# Editing a nanobody against a Hyphomonadaceae flavin reductase

The target, a flavin reductase from Hyphomonadaceae: MTNDSQSFRAAMAQLGSAVCILSTGGPAGRYGITASAVTAVSDDPPSLIVCVNRNSGANAAIKTNGRLCVNVLSCDQETVSAAFSNPSVVPARRFDTGEWQDSPIGNPVLAETAAYFDCEVDKAVEYGTHTVFFCKALDISVSQATTCLIYQGRAYHKIEGFG

The starting nanobody (VHH): QVQLQESGGGVVGPGGSLRLACAFSGRIDDYYILAWFRQTPGEERDFVAAINLKNGITSYGDFVEGRFTITRDNAKNTVNLQMNFLKPEDTADYYCAAWSPRYYTKEATYWGQGTQVTVSS

Residues are numbered sequentially along each chain, with no antibody scheme. All structures and outcomes here were predicted computationally, and none was tested experimentally.

The site included the target's helical Lys63–Asn65, the adjoining Gly66 and Arg67, loops around Pro27 and Pro104, and a strand running from Glu120 to Ala124.

In the starting nanobody, CDR1's Tyr32 hydrogen-bonded to target Glu120. CDR2 met that same strand through Asn55 and Ile57, while Ser59 and framework Phe47 touched target Thr64. In CDR3, Trp99 lay against target Pro27 and Thr64, Arg102 formed a salt bridge with target Glu120, and Tyr104 rested on target Pro104, Ile105 and Gly106.

Each round edited the nanobody and compared the result with the parent, the best design up to then.

## Round 1: Asn55→His/Pro101→Ile/Tyr104→Arg

Asn55→His/Pro101→Ile/Tyr104→Arg was predicted to be very harmful. In the parent, Asn55 hydrogen-bonded to the backbone of target Asp122, Pro101 sat against target Gly66, and Tyr104 lay along the target's Pro104 loop. The variant could not be placed reliably, so no single edit could be blamed. The starting design remained the parent.

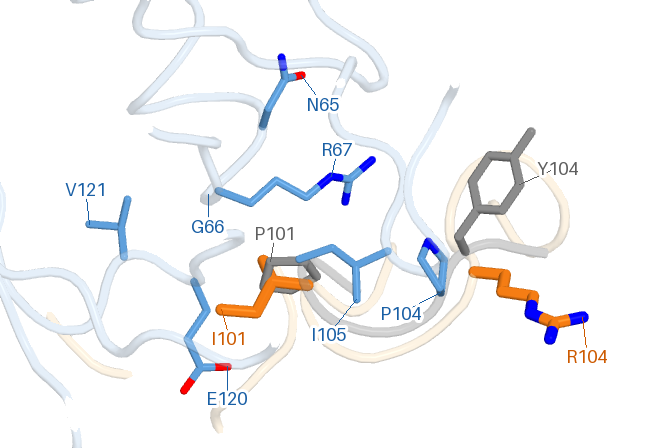
Tyr104→Arg and Pro101→Ile near target Gly66, Arg67, Pro104 and Ile105, with old side chains in gray, new ones in orange and target residues in blue. Here and below, any dashes link polar atoms that lie close in one sampled model; a bond that most other predictions lack is treated as absent in the text.

## Round 2: Leu34→Met/Lys54→Arg/Thr105→Ser

Leu34→Met/Lys54→Arg/Thr105→Ser was computed to be unfavorable and was dropped. None of the original residues touched the target consistently, and of the replacements only Arg54 grazed it, at Glu120. Elsewhere, the nanobody's Tyr104 gained contact with target Arg67 but lost its backbone hydrogen bond to target Pro104 and its packing on Ile105. The nanobody's Arg102 also came near the like-charged target Lys136, so the cost may have been indirect.

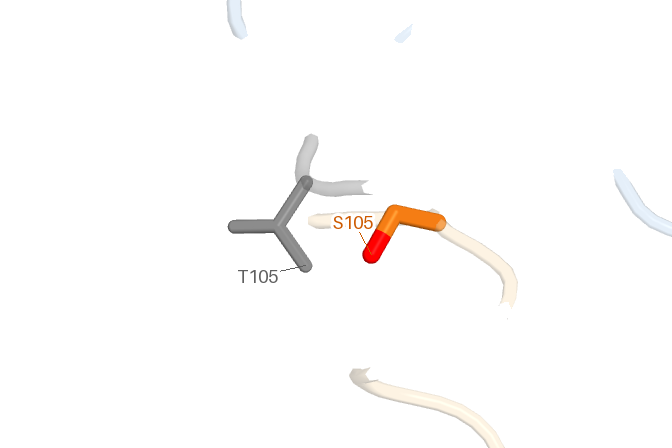
Thr105→Ser, with no target residue near enough to be drawn.

## Round 3: Ala50→Tyr/Ser100→Arg/Tyr104→Ile

A large setback was predicted for Ala50→Tyr/Ser100→Arg/Tyr104→Ile, which was unfavorable enough to leave no dependable binding pose. Ala50 had only brushed target Thr64, and Ser100 had hydrogen-bonded through its backbone to target Arg67. Crowding by Tyr50, repulsion between the arginines and loss of the ring at nanobody position 104 were all possible causes. The parent was kept.

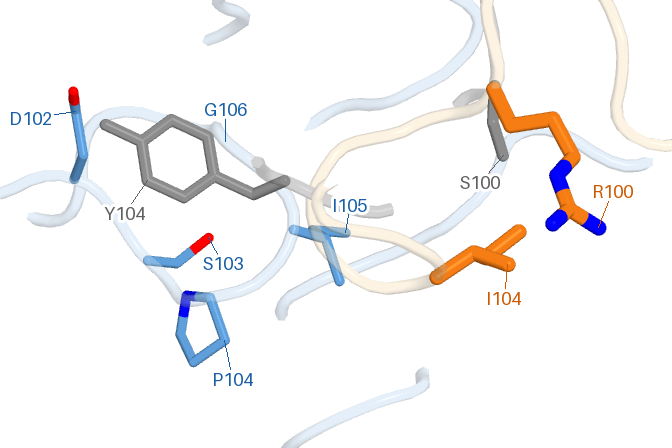
Tyr104→Ile and Ser100→Arg, laid onto the parent's pose, beside target Asp102 through Gly106.

## Round 4: Asn55→Glu/Thr58→Asp/Tyr104→Ser

Asn55→Glu/Thr58→Asp/Tyr104→Ser was predicted to be harmful and was set aside. Glu55 lost the asparagine's hydrogen bond to target Asp122, plausibly because glutamate has no side-chain donor and shares aspartate's charge. Small Ser104 scarcely reached the loop that tyrosine had covered, while Asp58, like threonine, only skimmed target Lys63. The nanobody's Lys54 gained a salt bridge to target Asp122, but its Tyr32 let go of target Glu120 and its Arg102 of target Leu138.

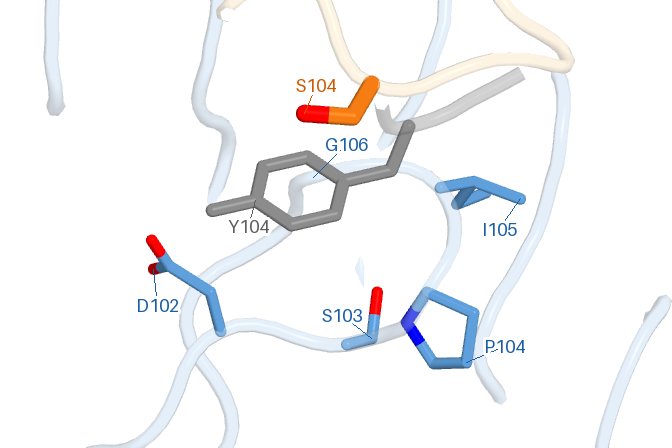
Tyr104→Ser beside target Asp102, Ser103, Pro104, Ile105 and Gly106.

## Round 5: Asn55→Glu/Ser100→His/Tyr104→Arg

The computed effect of Asn55→Glu/Ser100→His/Tyr104→Arg was unfavorable, leaving the parent in place. Glu55 again hardly touched target Asp122, and the bond from the nanobody's Tyr32 to target Glu120 disappeared. Hydrogen bonding to target Arg67 passed from the backbone at nanobody position 100 to that of Pro101 and Tyr103. Arg104 traded the tyrosine's packing for a salt bridge with target Asp102 and a hydrogen bond to the backbone of target Ser103. These new polar contacts apparently did not cover the losses.

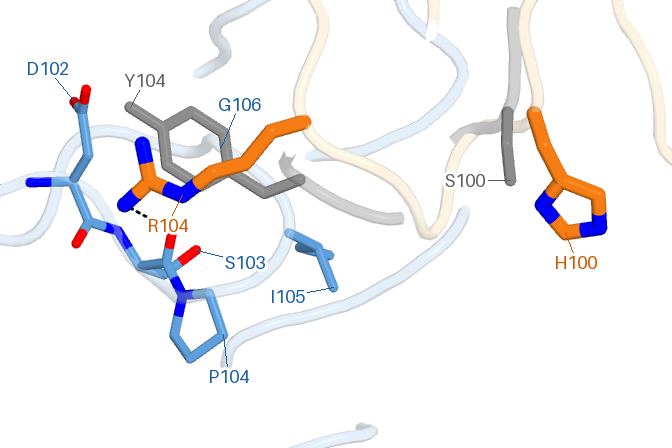
Tyr104→Arg and Ser100→His with the target segment from Asp102 to Gly106.

## Round 6: Asn55→Tyr/Ile57→Val/Pro101→Arg

Asn55→Tyr/Ile57→Val/Pro101→Arg was computed to be strongly unfavorable and was discarded. Ile57 had packed against target Lys63, Lys123 and Ala124, which the shorter valine might cover less well. Tyrosine put a bulky ring where Asn55 had met the target's strand, and Arg101 added positive charge near target Arg67. With no trustworthy pose, these explanations remained conjecture.

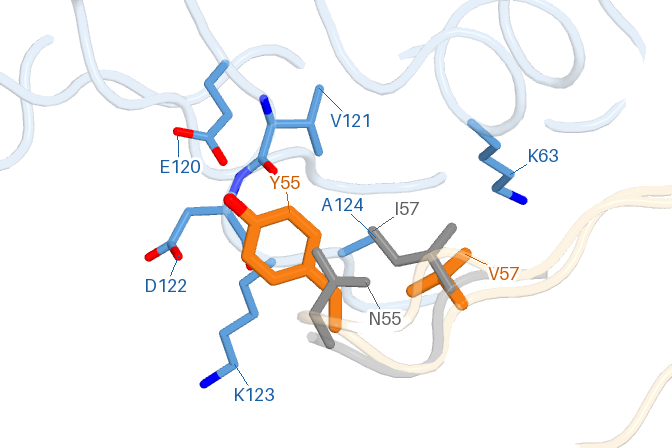
Asn55→Tyr and Ile57→Val, laid onto the parent's pose, near target Lys63 and Glu120 through Ala124.

## Round 7: Ser100→His/Pro101→Val/Tyr103→Arg

Ser100→His/Pro101→Val/Tyr103→Arg was predicted to be helpful, and the variant became the parent. Val101 kept the proline's packing on target Gly66 and gained a backbone hydrogen bond to target Arg67, which His100 now only grazed. Arg103 lost the tyrosine's faint contact with target Ile105.

The unedited Tyr104 gave up its backbone bond to target Pro104 and gained packing on target Gly26, Pro27 and Arg67. The nanobody's Tyr32 lost its bond to target Glu120, and its Arg102 stopped packing there. The benefit may have come from CDR3 settling differently, though no edit was isolated.

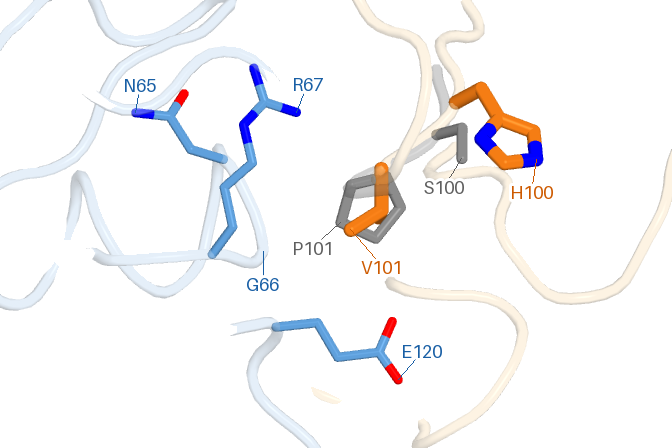
Pro101→Val and Ser100→His near target Asn65, Gly66, Arg67 and Glu120.

## Round 8: Tyr32→Phe/Lys54→Arg/Lys106→Pro

Tyr32→Phe/Lys54→Arg/Lys106→Pro was computed to be favorable and was carried forward. Lys54 had sat near the like-charged target Lys136. Arg54 instead formed salt bridges with target Glu120 and Asp122, packed on the latter, and hydrogen-bonded to the backbone of target Val121. Arginine's broad guanidinium group suits such an acidic strand.

Nanobody positions 32 and 106 made no lasting contact before or after, making Arg54 the likeliest contributor. The same edit had barely reached the target in round 2, however, so its value seemed to depend on the surrounding sequence.

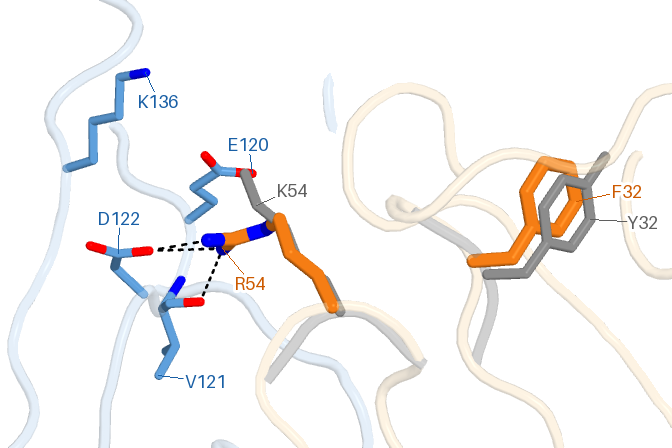
Lys54→Arg and Tyr32→Phe with target Glu120, Val121, Asp122 and Lys136.

## Round 9: Trp99→His/Ala108→Asn/Thr109→Val

A helpful effect was predicted for Trp99→His/Ala108→Asn/Thr109→Val, giving a new parent. Trp99 had packed on target Pro27 and Thr64. His99 stayed against Pro27, packed on target Asn65, and hydrogen-bonded to both the Thr64 backbone and target Arg67. Asn108 stayed clear of the target, and Val109 just brushed Pro27.

The nanobody's Phe37, Ala50 and Tyr104 gained packing on target Pro27, Thr64 and Gly25, respectively. This suggested that the smaller, more polar ring let the surfaces fit more closely.

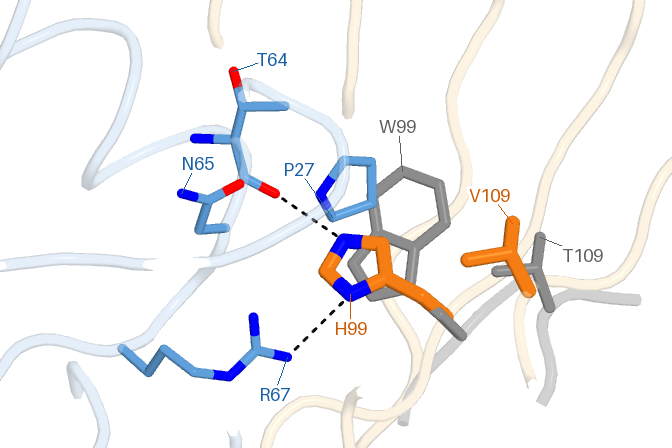
Trp99→His and Thr109→Val near target Pro27, Thr64, Asn65 and Arg67.

## Round 10: His99→Trp/Arg103→Tyr/Tyr104→Trp

His99→Trp/Arg103→Tyr/Tyr104→Trp was predicted to be severely harmful and was not kept. Trp99 retained only the packing on target Pro27. In the parent, Tyr104 packed on target Gly25, Gly26, Pro27, Arg67 and Gly106 and hydrogen-bonded to the backbones of target Gly26 and Ile105. Trp104 kept just the packing on Gly26 and Pro27, suggesting that the larger ring fitted poorly.

Tyr103 lost the arginine's marginal contacts. The nanobody's His100, whose backbone bonded to target Arg67 in this parent, lost that bond, although Val101 gained packing there.

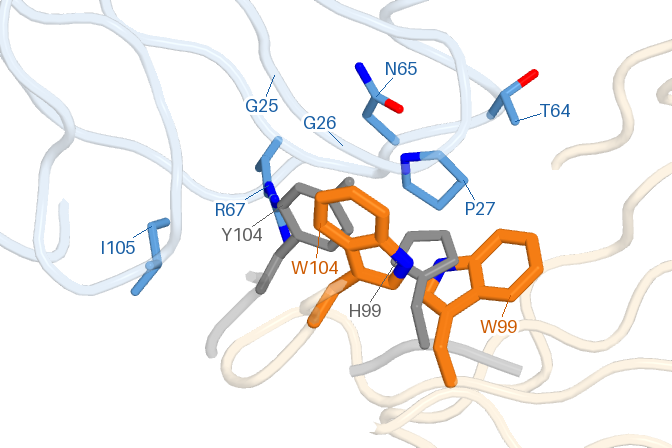
Tyr104→Trp and His99→Trp among target Gly25, Gly26, Pro27, Thr64, Arg67 and Ile105.

## Round 11: Asp30→Ser/Ile33→Thr/His99→Trp

The computation found Asp30→Ser/Ile33→Thr/His99→Trp unfavorable, so the parent stood. Nanobody position 30 stayed off the interface, and Thr33 lost the isoleucine's light touch on target Lys63 through Gly66. Trp99 packed on target Pro27 without the histidine's hydrogen bonds. The nanobody's Ser59 gained packing on target Thr64, but its Phe37, Ala50 and His100 all lost contacts, as might happen if the larger ring held the surfaces apart.

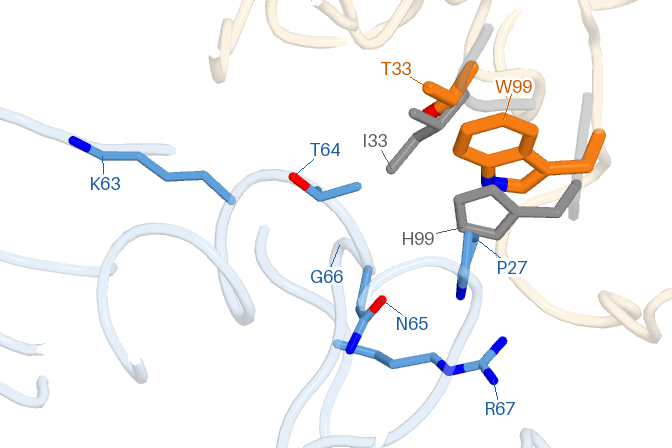
His99→Trp and Ile33→Thr near target Pro27 and Lys63 through Arg67.

## Round 12: Ser59→Gln/His100→Tyr/Val101→Gln

Ser59→Gln/His100→Tyr/Val101→Gln was predicted to be harmful and was dropped. Gln59 still packed on target Lys63 and reached target Ala60, but lost the serine's hydrogen bond to target Thr64. Tyr100 and Gln101 kept their backbone bonds to target Arg67. Gln101 also added packing on target Glu120 and hydrogen bonds to the backbones of target Gly66 and Val121, while the nanobody's Tyr104 left target Gly106. With gains alongside losses, the contacts did not clearly explain the result.

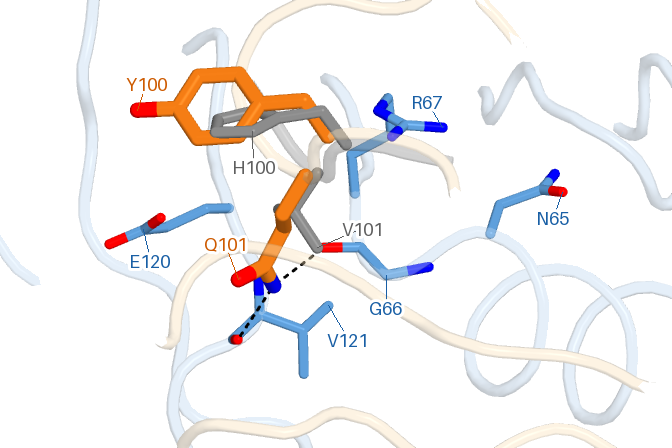
Val101→Gln and His100→Tyr near target Gly66, Arg67, Glu120 and Val121.

## Round 13: Leu34→Ile/His99→Trp/Thr105→Ser

Leu34→Ile/His99→Trp/Thr105→Ser was computed to be unfavorable, and the parent was retained. Trp99 packed on target Pro27 and Thr64 but lacked the histidine's hydrogen bonds. The packing that the nanobody's Phe37, Ala50 and Tyr104 had gained in round 9 vanished. The other edits were conservative and away from the interface, which pointed to position 99 without proving it responsible.

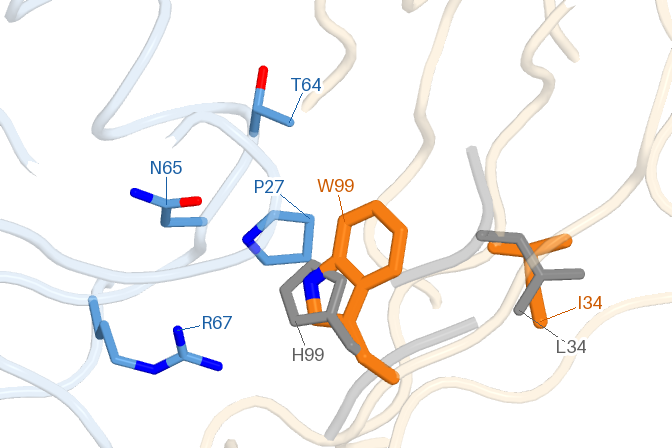
His99→Trp and Leu34→Ile with target Pro27, Thr64, Asn65 and Arg67.

## Round 14: Ile33→Thr/His99→Trp/Val101→Pro

For Ile33→Thr/His99→Trp/Val101→Pro, the prediction was strongly harmful, and the parent stayed. Thr33, Trp99 and their neighbors showed the same contact changes as in round 11. In addition, Pro101 lost the valine's packing on target Gly66 while keeping the backbone bond to target Arg67. That loss, or proline's constraint on the loop, may have deepened the decline.

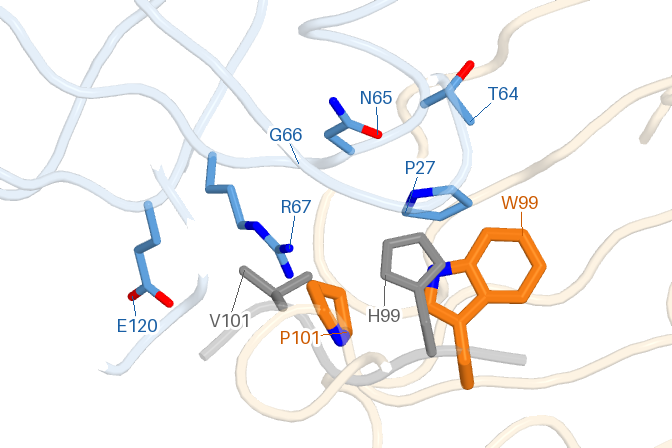
His99→Trp and Val101→Pro near target Pro27, Thr64, Gly66 and Arg67.

## Round 15: Thr58→Gln/Ser59→Phe/His99→Tyr

Thr58→Gln/Ser59→Phe/His99→Tyr was computed to be highly unfavorable and was discarded. Thr58 had only skimmed target Lys63, whereas Ser59 and His99 had both hydrogen-bonded to target Thr64. Larger aromatic side chains could have broken those bonds and crowded the helix, but no reliable pose emerged to show it.

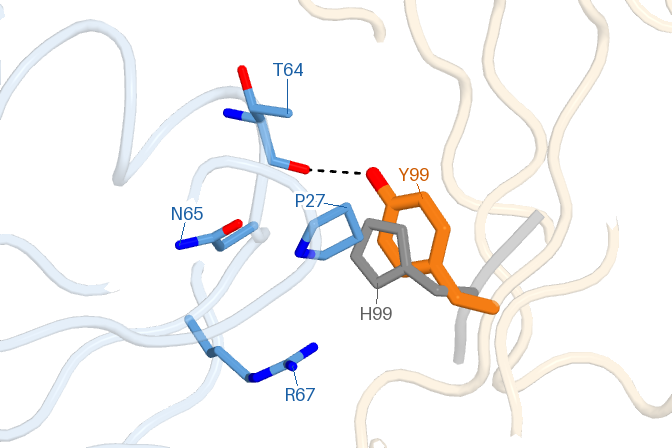
His99→Tyr near target Pro27, Thr64, Asn65 and Arg67.

## Round 16: Ile33→Arg/Val101→Thr/Tyr104→Phe

Ile33→Arg/Val101→Thr/Tyr104→Phe was predicted to be very harmful and was not carried forward. Arg33 brought a long, charged side chain near target Lys63, and Thr101 added polarity where valine had packed on target Gly66. Phe104 lacked the hydroxyl that probably bonded to the backbone of target Gly26. The variant's placement was too uncertain to separate these effects.

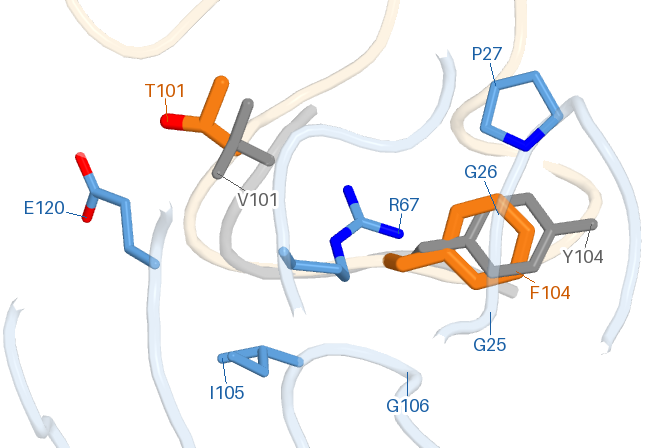
Tyr104→Phe and Val101→Thr with target Gly25, Gly26, Pro27, Arg67, Ile105 and Glu120.

## The resulting design

The best design came from round 9 and combined the edits of rounds 7, 8 and 9. It was predicted to be far better than the start, with a confidently modelled interface.

Its sequence: QVQLQESGGGVVGPGGSLRLACAFSGRIDDYFILAWFRQTPGEERDFVAAINLRNGITSYGDFVEGRFTITRDNAKNTVNLQMNFLKPEDTADYYCAAHHVRRYTPENVYWGQGTQVTVSS

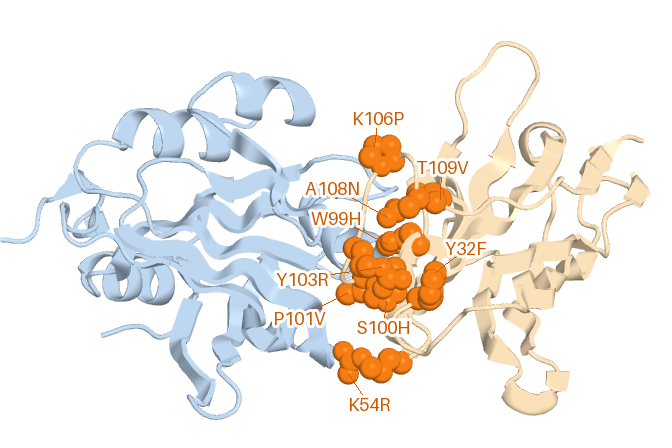
The final complex, with the target in pale blue, the nanobody in pale orange and side chains that differ from the start as orange spheres.

## What this target wants from a binder

Around target Pro27 and Thr64 through Arg67, the predictions favor a close fit with compact side chains. The nanobody's His99 and Ser59 supplied hydrogen bonds, while Val101, Ala50 and framework Phe37 and Phe47 supplied packing. Nanobody positions 100 and 101 held target Arg67 through their backbones, so loop shape probably matters there.

Along the target's acidic strand, the predictions favor arginines at nanobody positions 54 and 102, paired with target Asp122 and Glu120. Beside them, they favor the neutral Asn55 for bonding to the strand's backbone and the hydrophobic Ile57 for packing. At nanobody position 104 they favor tyrosine, which spanned the target's Gly26 and Ile105 loops.

The predictions argue against larger rings at nanobody positions 59 and 99, acidic or aromatic residues at 55, and replacing Tyr104, since every such variant fell behind its parent. Edits were always made together, so these preferences remain inferences.